User: The target is the chromosome partition protein Smc from a termite gut metagenome.

Target sequence: MRRSENNIELINKRKTKLLTDLKKVRDRLGELNHDLRKPGSFSAREYEKLLDEYNALQIKSRNIEDSLYDEFRMYGRQIENQLKAIT

Starting minibinder: DDEYEEAFDQFLEIMAILQRLRKAANDGDPDEIERLRRMARRFLAEAQREFRRAYNSSDDDDDDRRRRRR

Predicted structure:
């Protein structure tokens, strides 16, 4: 296994996992946003549970995007270092 | 989100350019080295712009706790 091919496979695997997780969270947030906007469709207790899930998933969505940002910055630094190293 | 994926796919393109750059360095071809460096930096700048656009759009939408509309 060559080092460059391993890096590409690792980048692609991490990209796929993070983006898949983000899509799942965003899809559920869309469902919750729709449900929370319905007047009188749920009991107060049910609205409270939906709102709690919504808030937790908003935090999860932000954490996933922050992980994407960190990964992106790490790869950018690695690329710049490689560009400088090749003579 | 398609913009995140596009930015990461551009990183994969840049990794391929790095392999070509190593060959050009082994061949002793300084004009090709410079050309490939410029290409790699253009792709990196584009990837950064696409990622920033996706990340900033998500920031604008992140205020749903306060019943913000899209």

Model: All structures and binding effects here are computed rather than measured, so they may be mistaken.

User: What do the binder mutations Asp59→Tyr and Asp62→Asn do?

Model: They are predicted to be neutral, so the starting design remains the current lead. Late in helix 2, Tyr59 gains a contact with target Arg62, while Asn62 only grazes that arginine. The added packing brings no evident advantage.

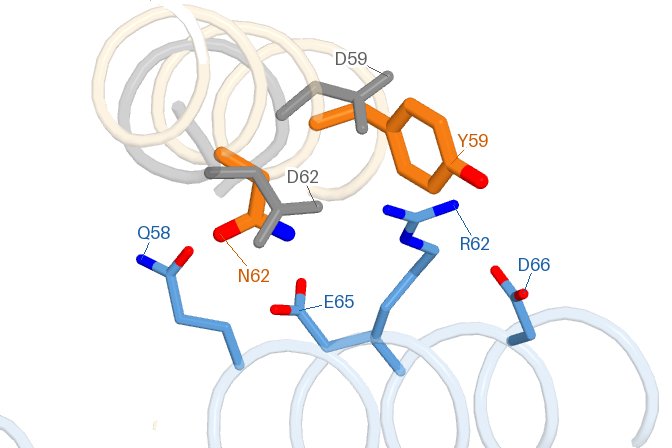
Asp59→Tyr and Asp62→Asn near target Gln58 and Arg62, with old side chains gray, new ones orange and target residues blue. Only one of the repeated predictions is pictured each time, with dashes for its possible hydrogen bonds; the discussion ignores those that don't recur across predictions.

User: What about Asp1→Tyr, Glu5→Pro, Phe11→Leu and Leu18→His?

Model: This candidate is a far poorer predicted binder, with no reliably modelled complex. Asp1 had paired with target Arg26, and Phe11 had covered target Phe72, Tyr75, Gly76 and Ile79. Proline could also distort helix 1, but the effects cannot be separated.

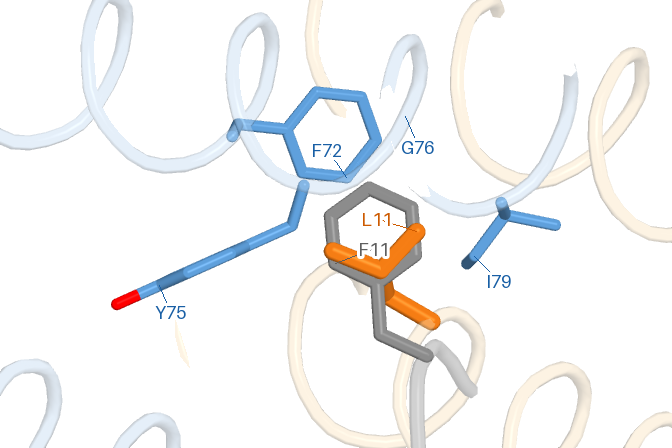
Phe11→Leu beside target Phe72, Tyr75 and Ile79.

User: How do Leu18→Val, Gln48→Arg and Arg67→Ala fare?

Model: They are predicted to be beneficial, and all three enter the current lead. Arg48 in helix 2 still touches target Phe72 and forms a salt bridge with target Glu80, though binder Arg41 and Asp1 lose their bridges. The smaller Val18 retains target Gln82 but releases Leu83, and position 67 stays off the interface. These exchanges do not single out a cause.

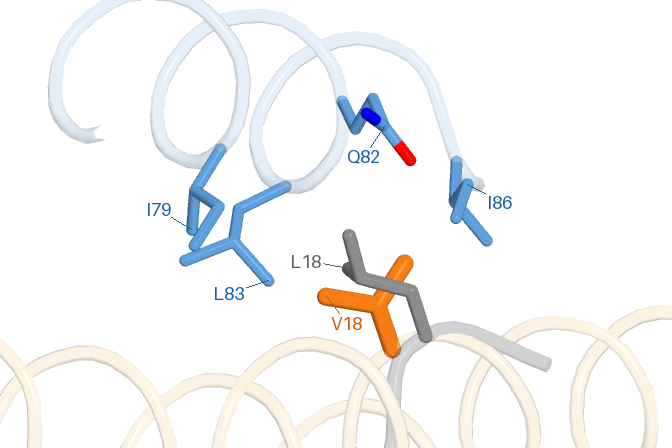
Leu18→Val beside target Gln82 and Leu83.

User: And Tyr4→Val with Arg48→Ser?

Model: The pair underperforms badly in silico, and its placement is uncertain. Tyr4 had nestled against target Leu19, Leu22 and Leu68 while hydrogen bonding to Glu65. Valine lacks both the reach and the hydroxyl, and serine cannot replace Arg48's charge opposite target Glu80.

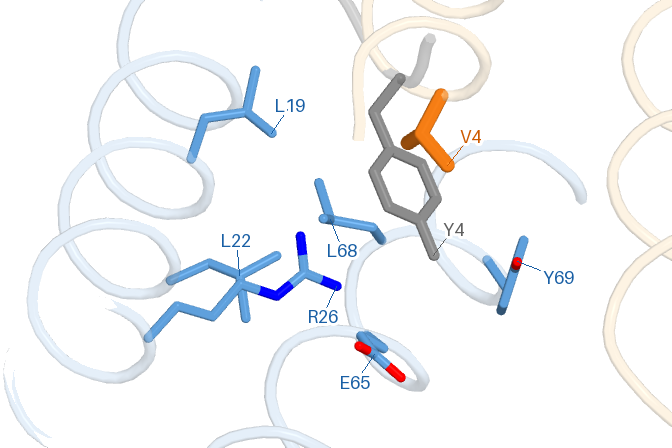
Tyr4→Val near target Leu19, Leu22, Glu65 and Leu68.

User: What happens with Tyr4→Glu, Phe8→Leu, Ala25→Val and Asp59→Gln?

Model: The set is predicted to be strongly deleterious, and no dependable pose emerges. Binder positions 25 and 59 were peripheral, so the likelier cause is removing two rings from helix 1: Tyr4 from the target's leucine patch, and Phe8 from target Lys15, Leu68 and Tyr75.

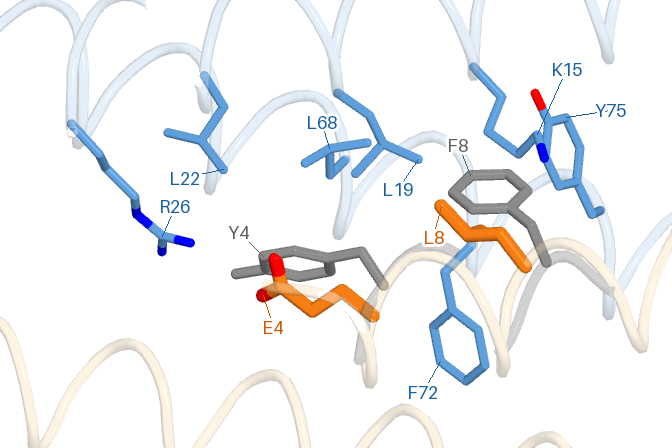
Phe8→Leu and Tyr4→Glu near target Lys15, Leu19, Leu68 and Tyr75.

User: How about Phe51→Asn and Tyr55→Lys?

Model: This candidate is far superior by the score and becomes the current lead. In helix 2, Asn51 keeps target Tyr69 and Phe72 but leaves Leu68. Lys55 still lies against target Tyr69, loses the hydrogen bond to Asp66 and approaches the like-charged Arg62. Those contacts hardly explain the gain. Shedding two bulky rings may let helix 1 settle differently, since binder Phe8 now reaches target Leu19 and binder Met15 reaches target Tyr75.

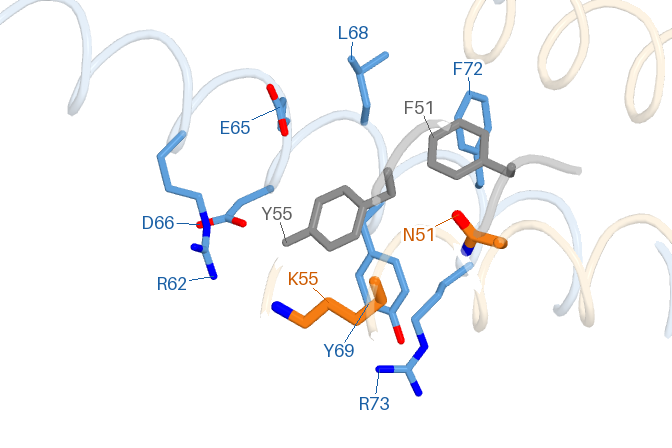
Phe51→Asn and Tyr55→Lys near target Arg62, Asp66, Tyr69 and Phe72.

User: What comes of Ala7→Val, Met15→Phe, Ala40→Ile and Arg48→Gln?

Model: They give a better predicted binder, which takes over as the current lead. Phe15 in helix 1 keeps methionine's contacts with target Ile11, Tyr75 and Ile79 and adds Gln78. Val7 and Ile40 put larger side chains against target Phe72 and Leu83, respectively, while Gln48 gives up target Gly76 and Glu80. Fuller hydrophobic packing plausibly outweighs the lost salt bridge.

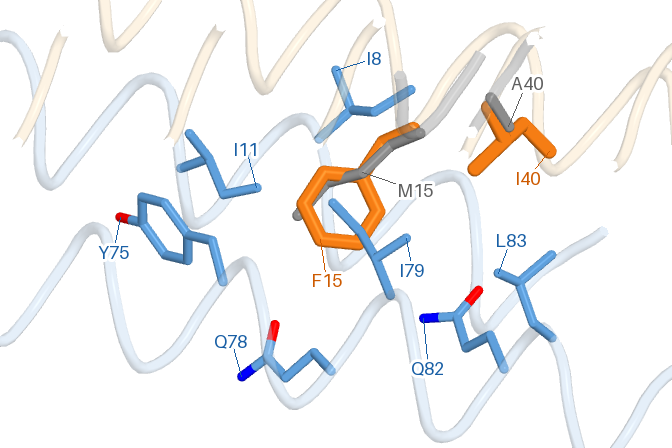
Met15→Phe and Ala40→Ile near target Ile11, Tyr75, Gln78 and Leu83.

User: And Phe8→Thr, Phe15→Ala and Arg41→Gln?

Model: These are predicted to be very harmful, leaving no trustworthy arrangement. Phe8 had spanned target Ile11, Arg14, Lys15, Leu19, Leu68, Phe72 and Tyr75. Shrinking it along with Phe15 probably hollows out the interface, and glutamine lacks Arg41's charge for pairing with target Glu80.

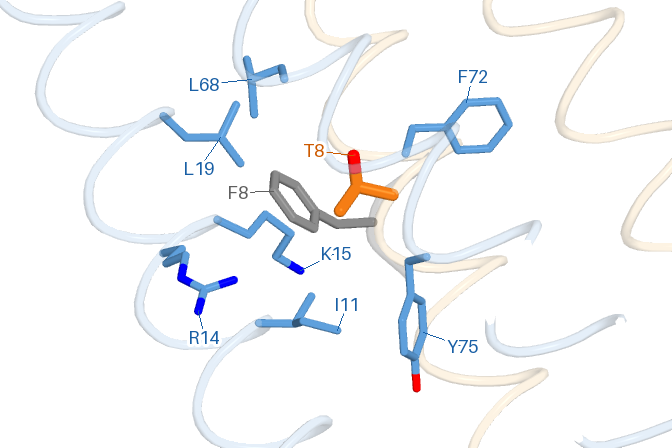
Phe8→Thr among target Ile11, Lys15, Phe72 and Tyr75.

User: What do Phe11→Ile, Leu12→Val and Asn51→His do?

Model: The candidate is inferior by the score. Ile11 on the binder keeps target Tyr75 but loses Phe72 and Ile79, and Val12 no longer reaches target Asn12. His51 lacks the hydrogen bond that Asn51 makes to the target's Tyr69 backbone in the current lead. Thinner packing and the missing bond could both contribute.

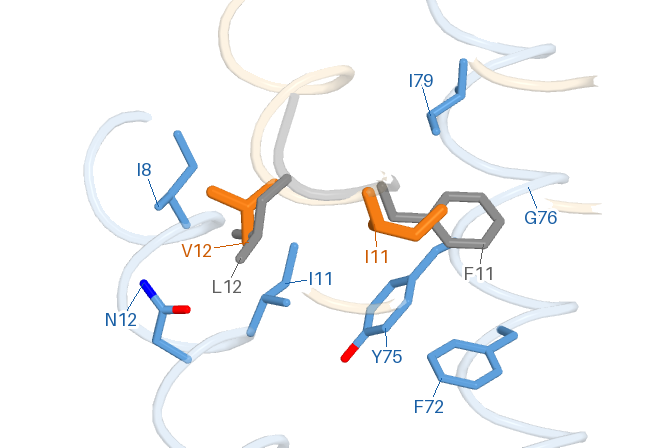
Leu12→Val and Phe11→Ile near target Asn12, Phe72, Tyr75 and Ile79.

User: How do Gln19→Phe, Leu21→Trp and Lys55→Gln compare?

Model: They underperform severely in silico, without a convincing docked structure. Gln19 and Leu21 had touched target Ser4 and Ile86, respectively, where large rings may not fit. Gln55 also cannot maintain the current lead's salt bridge to target Asp66.

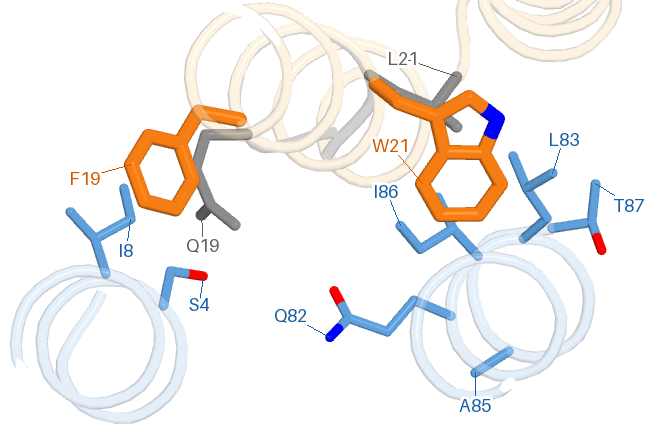
Gln19→Phe and Leu21→Trp, overlaid on the earlier design's pose, near target Ser4 and Ile86.

User: What about Leu12→Glu with Arg41→Glu?

Model: That makes a much poorer predicted binder. Glu12 abandons leucine's site on target Ile8, Ile11 and Asn12 for Tyr75, and Glu41 loses the bridge to target Glu80. Carboxylates seem ill suited to both sites, one largely hydrophobic and the other already acidic.

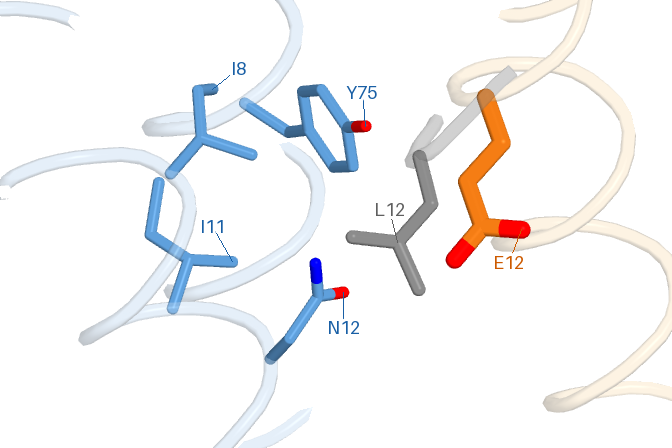
Leu12→Glu near target Ile8, Ile11, Asn12 and Tyr75.

User: And Asn51→Ile, Ser58→Lys and Asp59→Trp?

Model: They are predicted to be harmless, but the current lead stays. Ile51 preserves packing on target Tyr69 and Phe72 without the backbone bond. Lys58 trades a hydrogen bond with target Glu65 for proximity to the positive Arg26, and Trp59 finds no stable partner. New contacts, including binder Tyr4 with target Tyr69, may compensate.

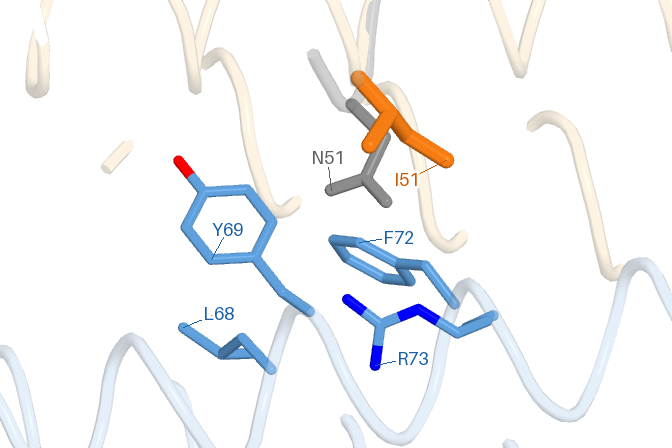
Asn51→Ile beside target Tyr69 and Phe72.

User: What follows from Gln19→Ala and Ile40→Ala?

Model: The candidate is about level by the score and is not carried forward. Ala19 only brushes target Ser4, where glutamine had packed, and Ala40 still meets target Leu83. Neither larger side chain appears essential.

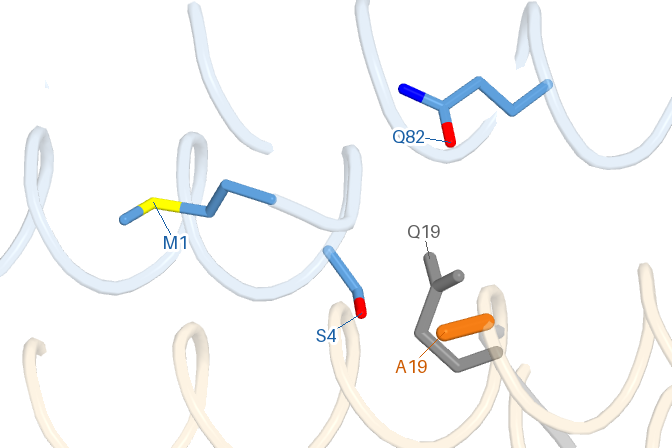
Gln19→Ala near target Met1, Ser4 and Gln82.

User: How about Asp9→Leu and Lys55→Arg?

Model: This pair is predicted to be deleterious. Arg55 reproduces lysine's contacts with target Asp66 and Tyr69, but Leu9 in helix 1 forfeits the salt bridge to target Lys15. Binder Asp62 also loses its bridge to target Arg62, so reduced charge pairing is a reasonable explanation.

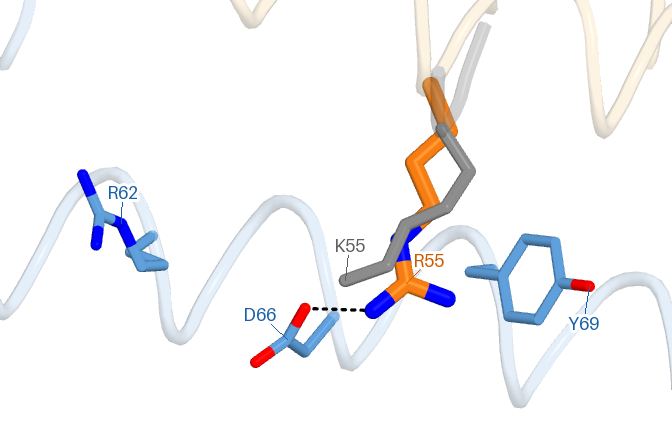
Lys55→Arg near target Arg62, Asp66 and Tyr69.

User: What happens with Phe8→Met and Leu12→Ala?

Model: The result is far inferior by the score, and its binding geometry is unresolved. Flexible methionine probably replaces the broad Phe8 ring poorly, while alanine offers little to cover target Ile8 and Ile11.

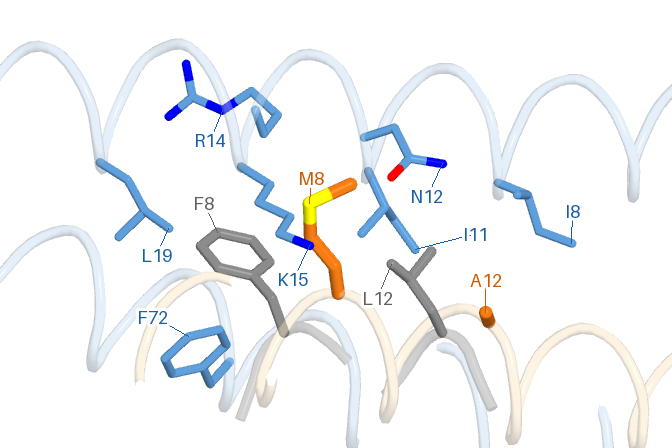
Phe8→Met and Leu12→Ala, overlaid on the earlier design's pose, near target Ile8, Ile11 and Lys15.

User: And Leu12→Gln, Leu21→Val, Arg41→Lys and Arg68→Tyr?

Model: Together they are predicted to be harmful. Gln12 leaves the patch around target Ile8, and Lys41 misses target Glu80 despite keeping a positive charge. Val21 adds target Leu83, and Tyr68, near the binder's end, newly touches target Leu51 and Tyr54 and hydrogen bonds to Asn33. Those additions apparently cannot offset the losses.

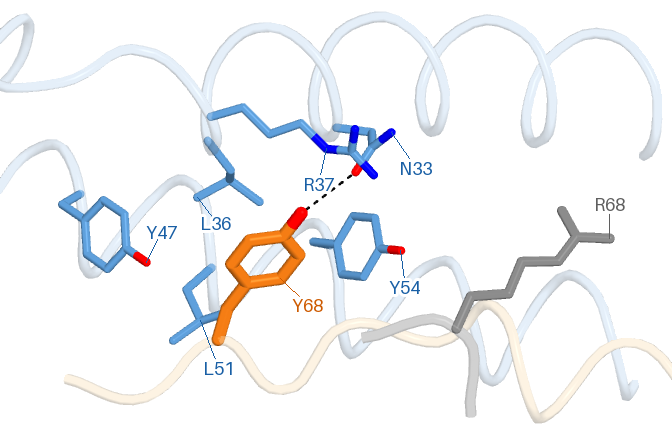
Arg68→Tyr near target Asn33, Leu51 and Tyr54, with the old binder overlaid on the new pose.

User: What do Glu5→Asn, Phe8→Leu, Asp9→Asn and Val18→Ala do?

Model: They underperform by a wide margin in silico. Both asparagines lose salt bridges to target Lys15, Leu8 retains only target Lys15 and Phe72 from the ring's broad footprint, and Ala18 scarcely reaches target Gln82. Helix 1 seems to lose charge pairing and packing together.

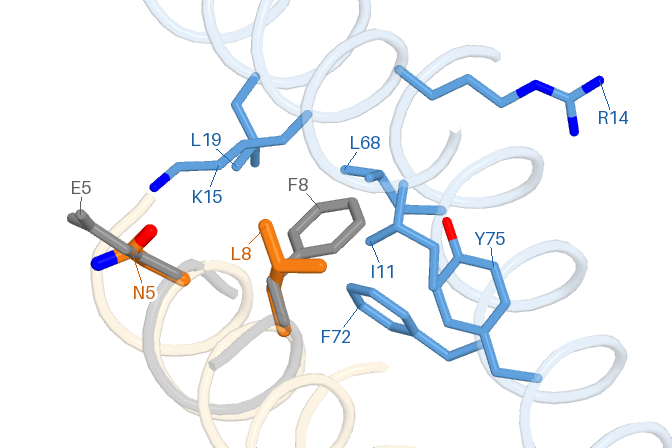
Phe8→Leu and Glu5→Asn near target Lys15, Leu19 and Phe72.

User: How do Phe8→Leu, Leu12→Val and Arg41→Tyr fare?

Model: This is a far poorer predicted binder than the current lead. Leu8 again holds only target Lys15 and Phe72, and Val12 slips off target Ile8 and Ile11. Tyr41 keeps target Leu83 but cannot form the Glu80 salt bridge. Hydrophobicity alone may be insufficient at binder positions 8 and 12 without matching size and shape.

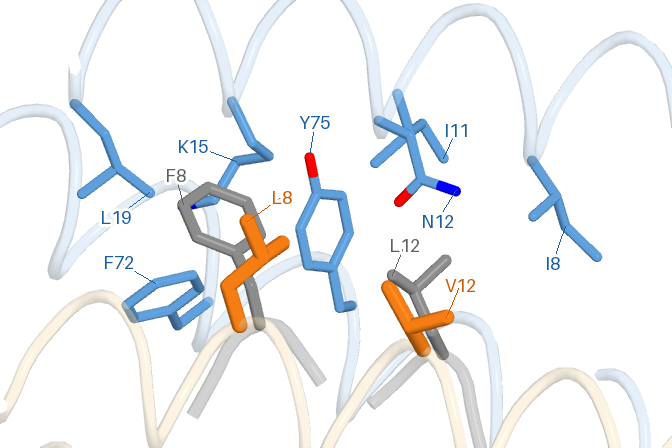
Phe8→Leu and Leu12→Val near target Ile8, Ile11, Lys15 and Phe72.

User: Which design is best overall, and what does this target want?

Model: The current lead, a far better predicted binder than the start, has a confidently modelled interface. It carries Ala7→Val, Met15→Phe, Leu18→Val, Ala40→Ile, Phe51→Asn, Tyr55→Lys and Arg67→Ala, with position 48 back to glutamine.

Its sequence: DDEYEEVFDQFLEIFAIVQRLRKAANDGDPDEIERLRRMIRRFLAEAQRENRRAKNSSDDDDDDRRARRR

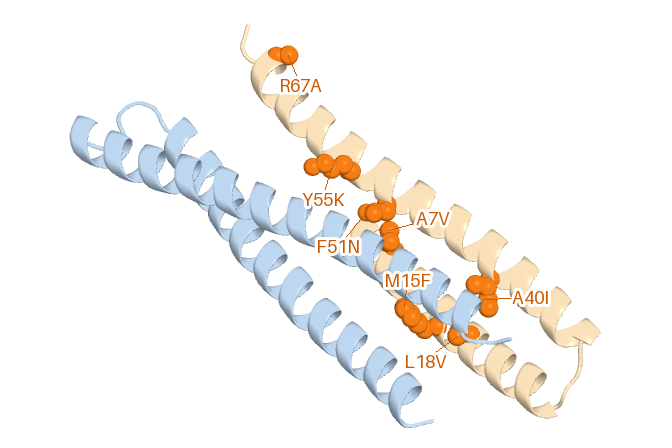
The final complex, with the target pale blue, the binder pale orange and side chains that differ from the start as orange spheres.

The predictions favor an aromatic face on binder helix 1. Tyr4 meets the target's leucine patch and Glu65, Phe8 lies between target Lys15 and Phe72, and Phe11 and Phe15 cover target Tyr75 and Ile79. Beside them, Leu12 covers target Ile8 and Ile11. Every candidate replacing Phe8 or Leu12 underperforms, although always with other mutations present, so individual roles remain inferences.

Around that core, the predictions favor complementary charges: Glu5 and Asp9 for target Lys15, Arg41 for target Glu80, and Lys55 for target Asp66. Binder positions 51 and 55 do better as asparagine and lysine than as the original aromatic pair, though isoleucine appears tolerated at 51, as does alanine at 19 and 40.

They argue against shrinking the helix 1 rings, making position 12 small or polar, removing those paired charges, or counting on new peripheral contacts to make up for a weakened core.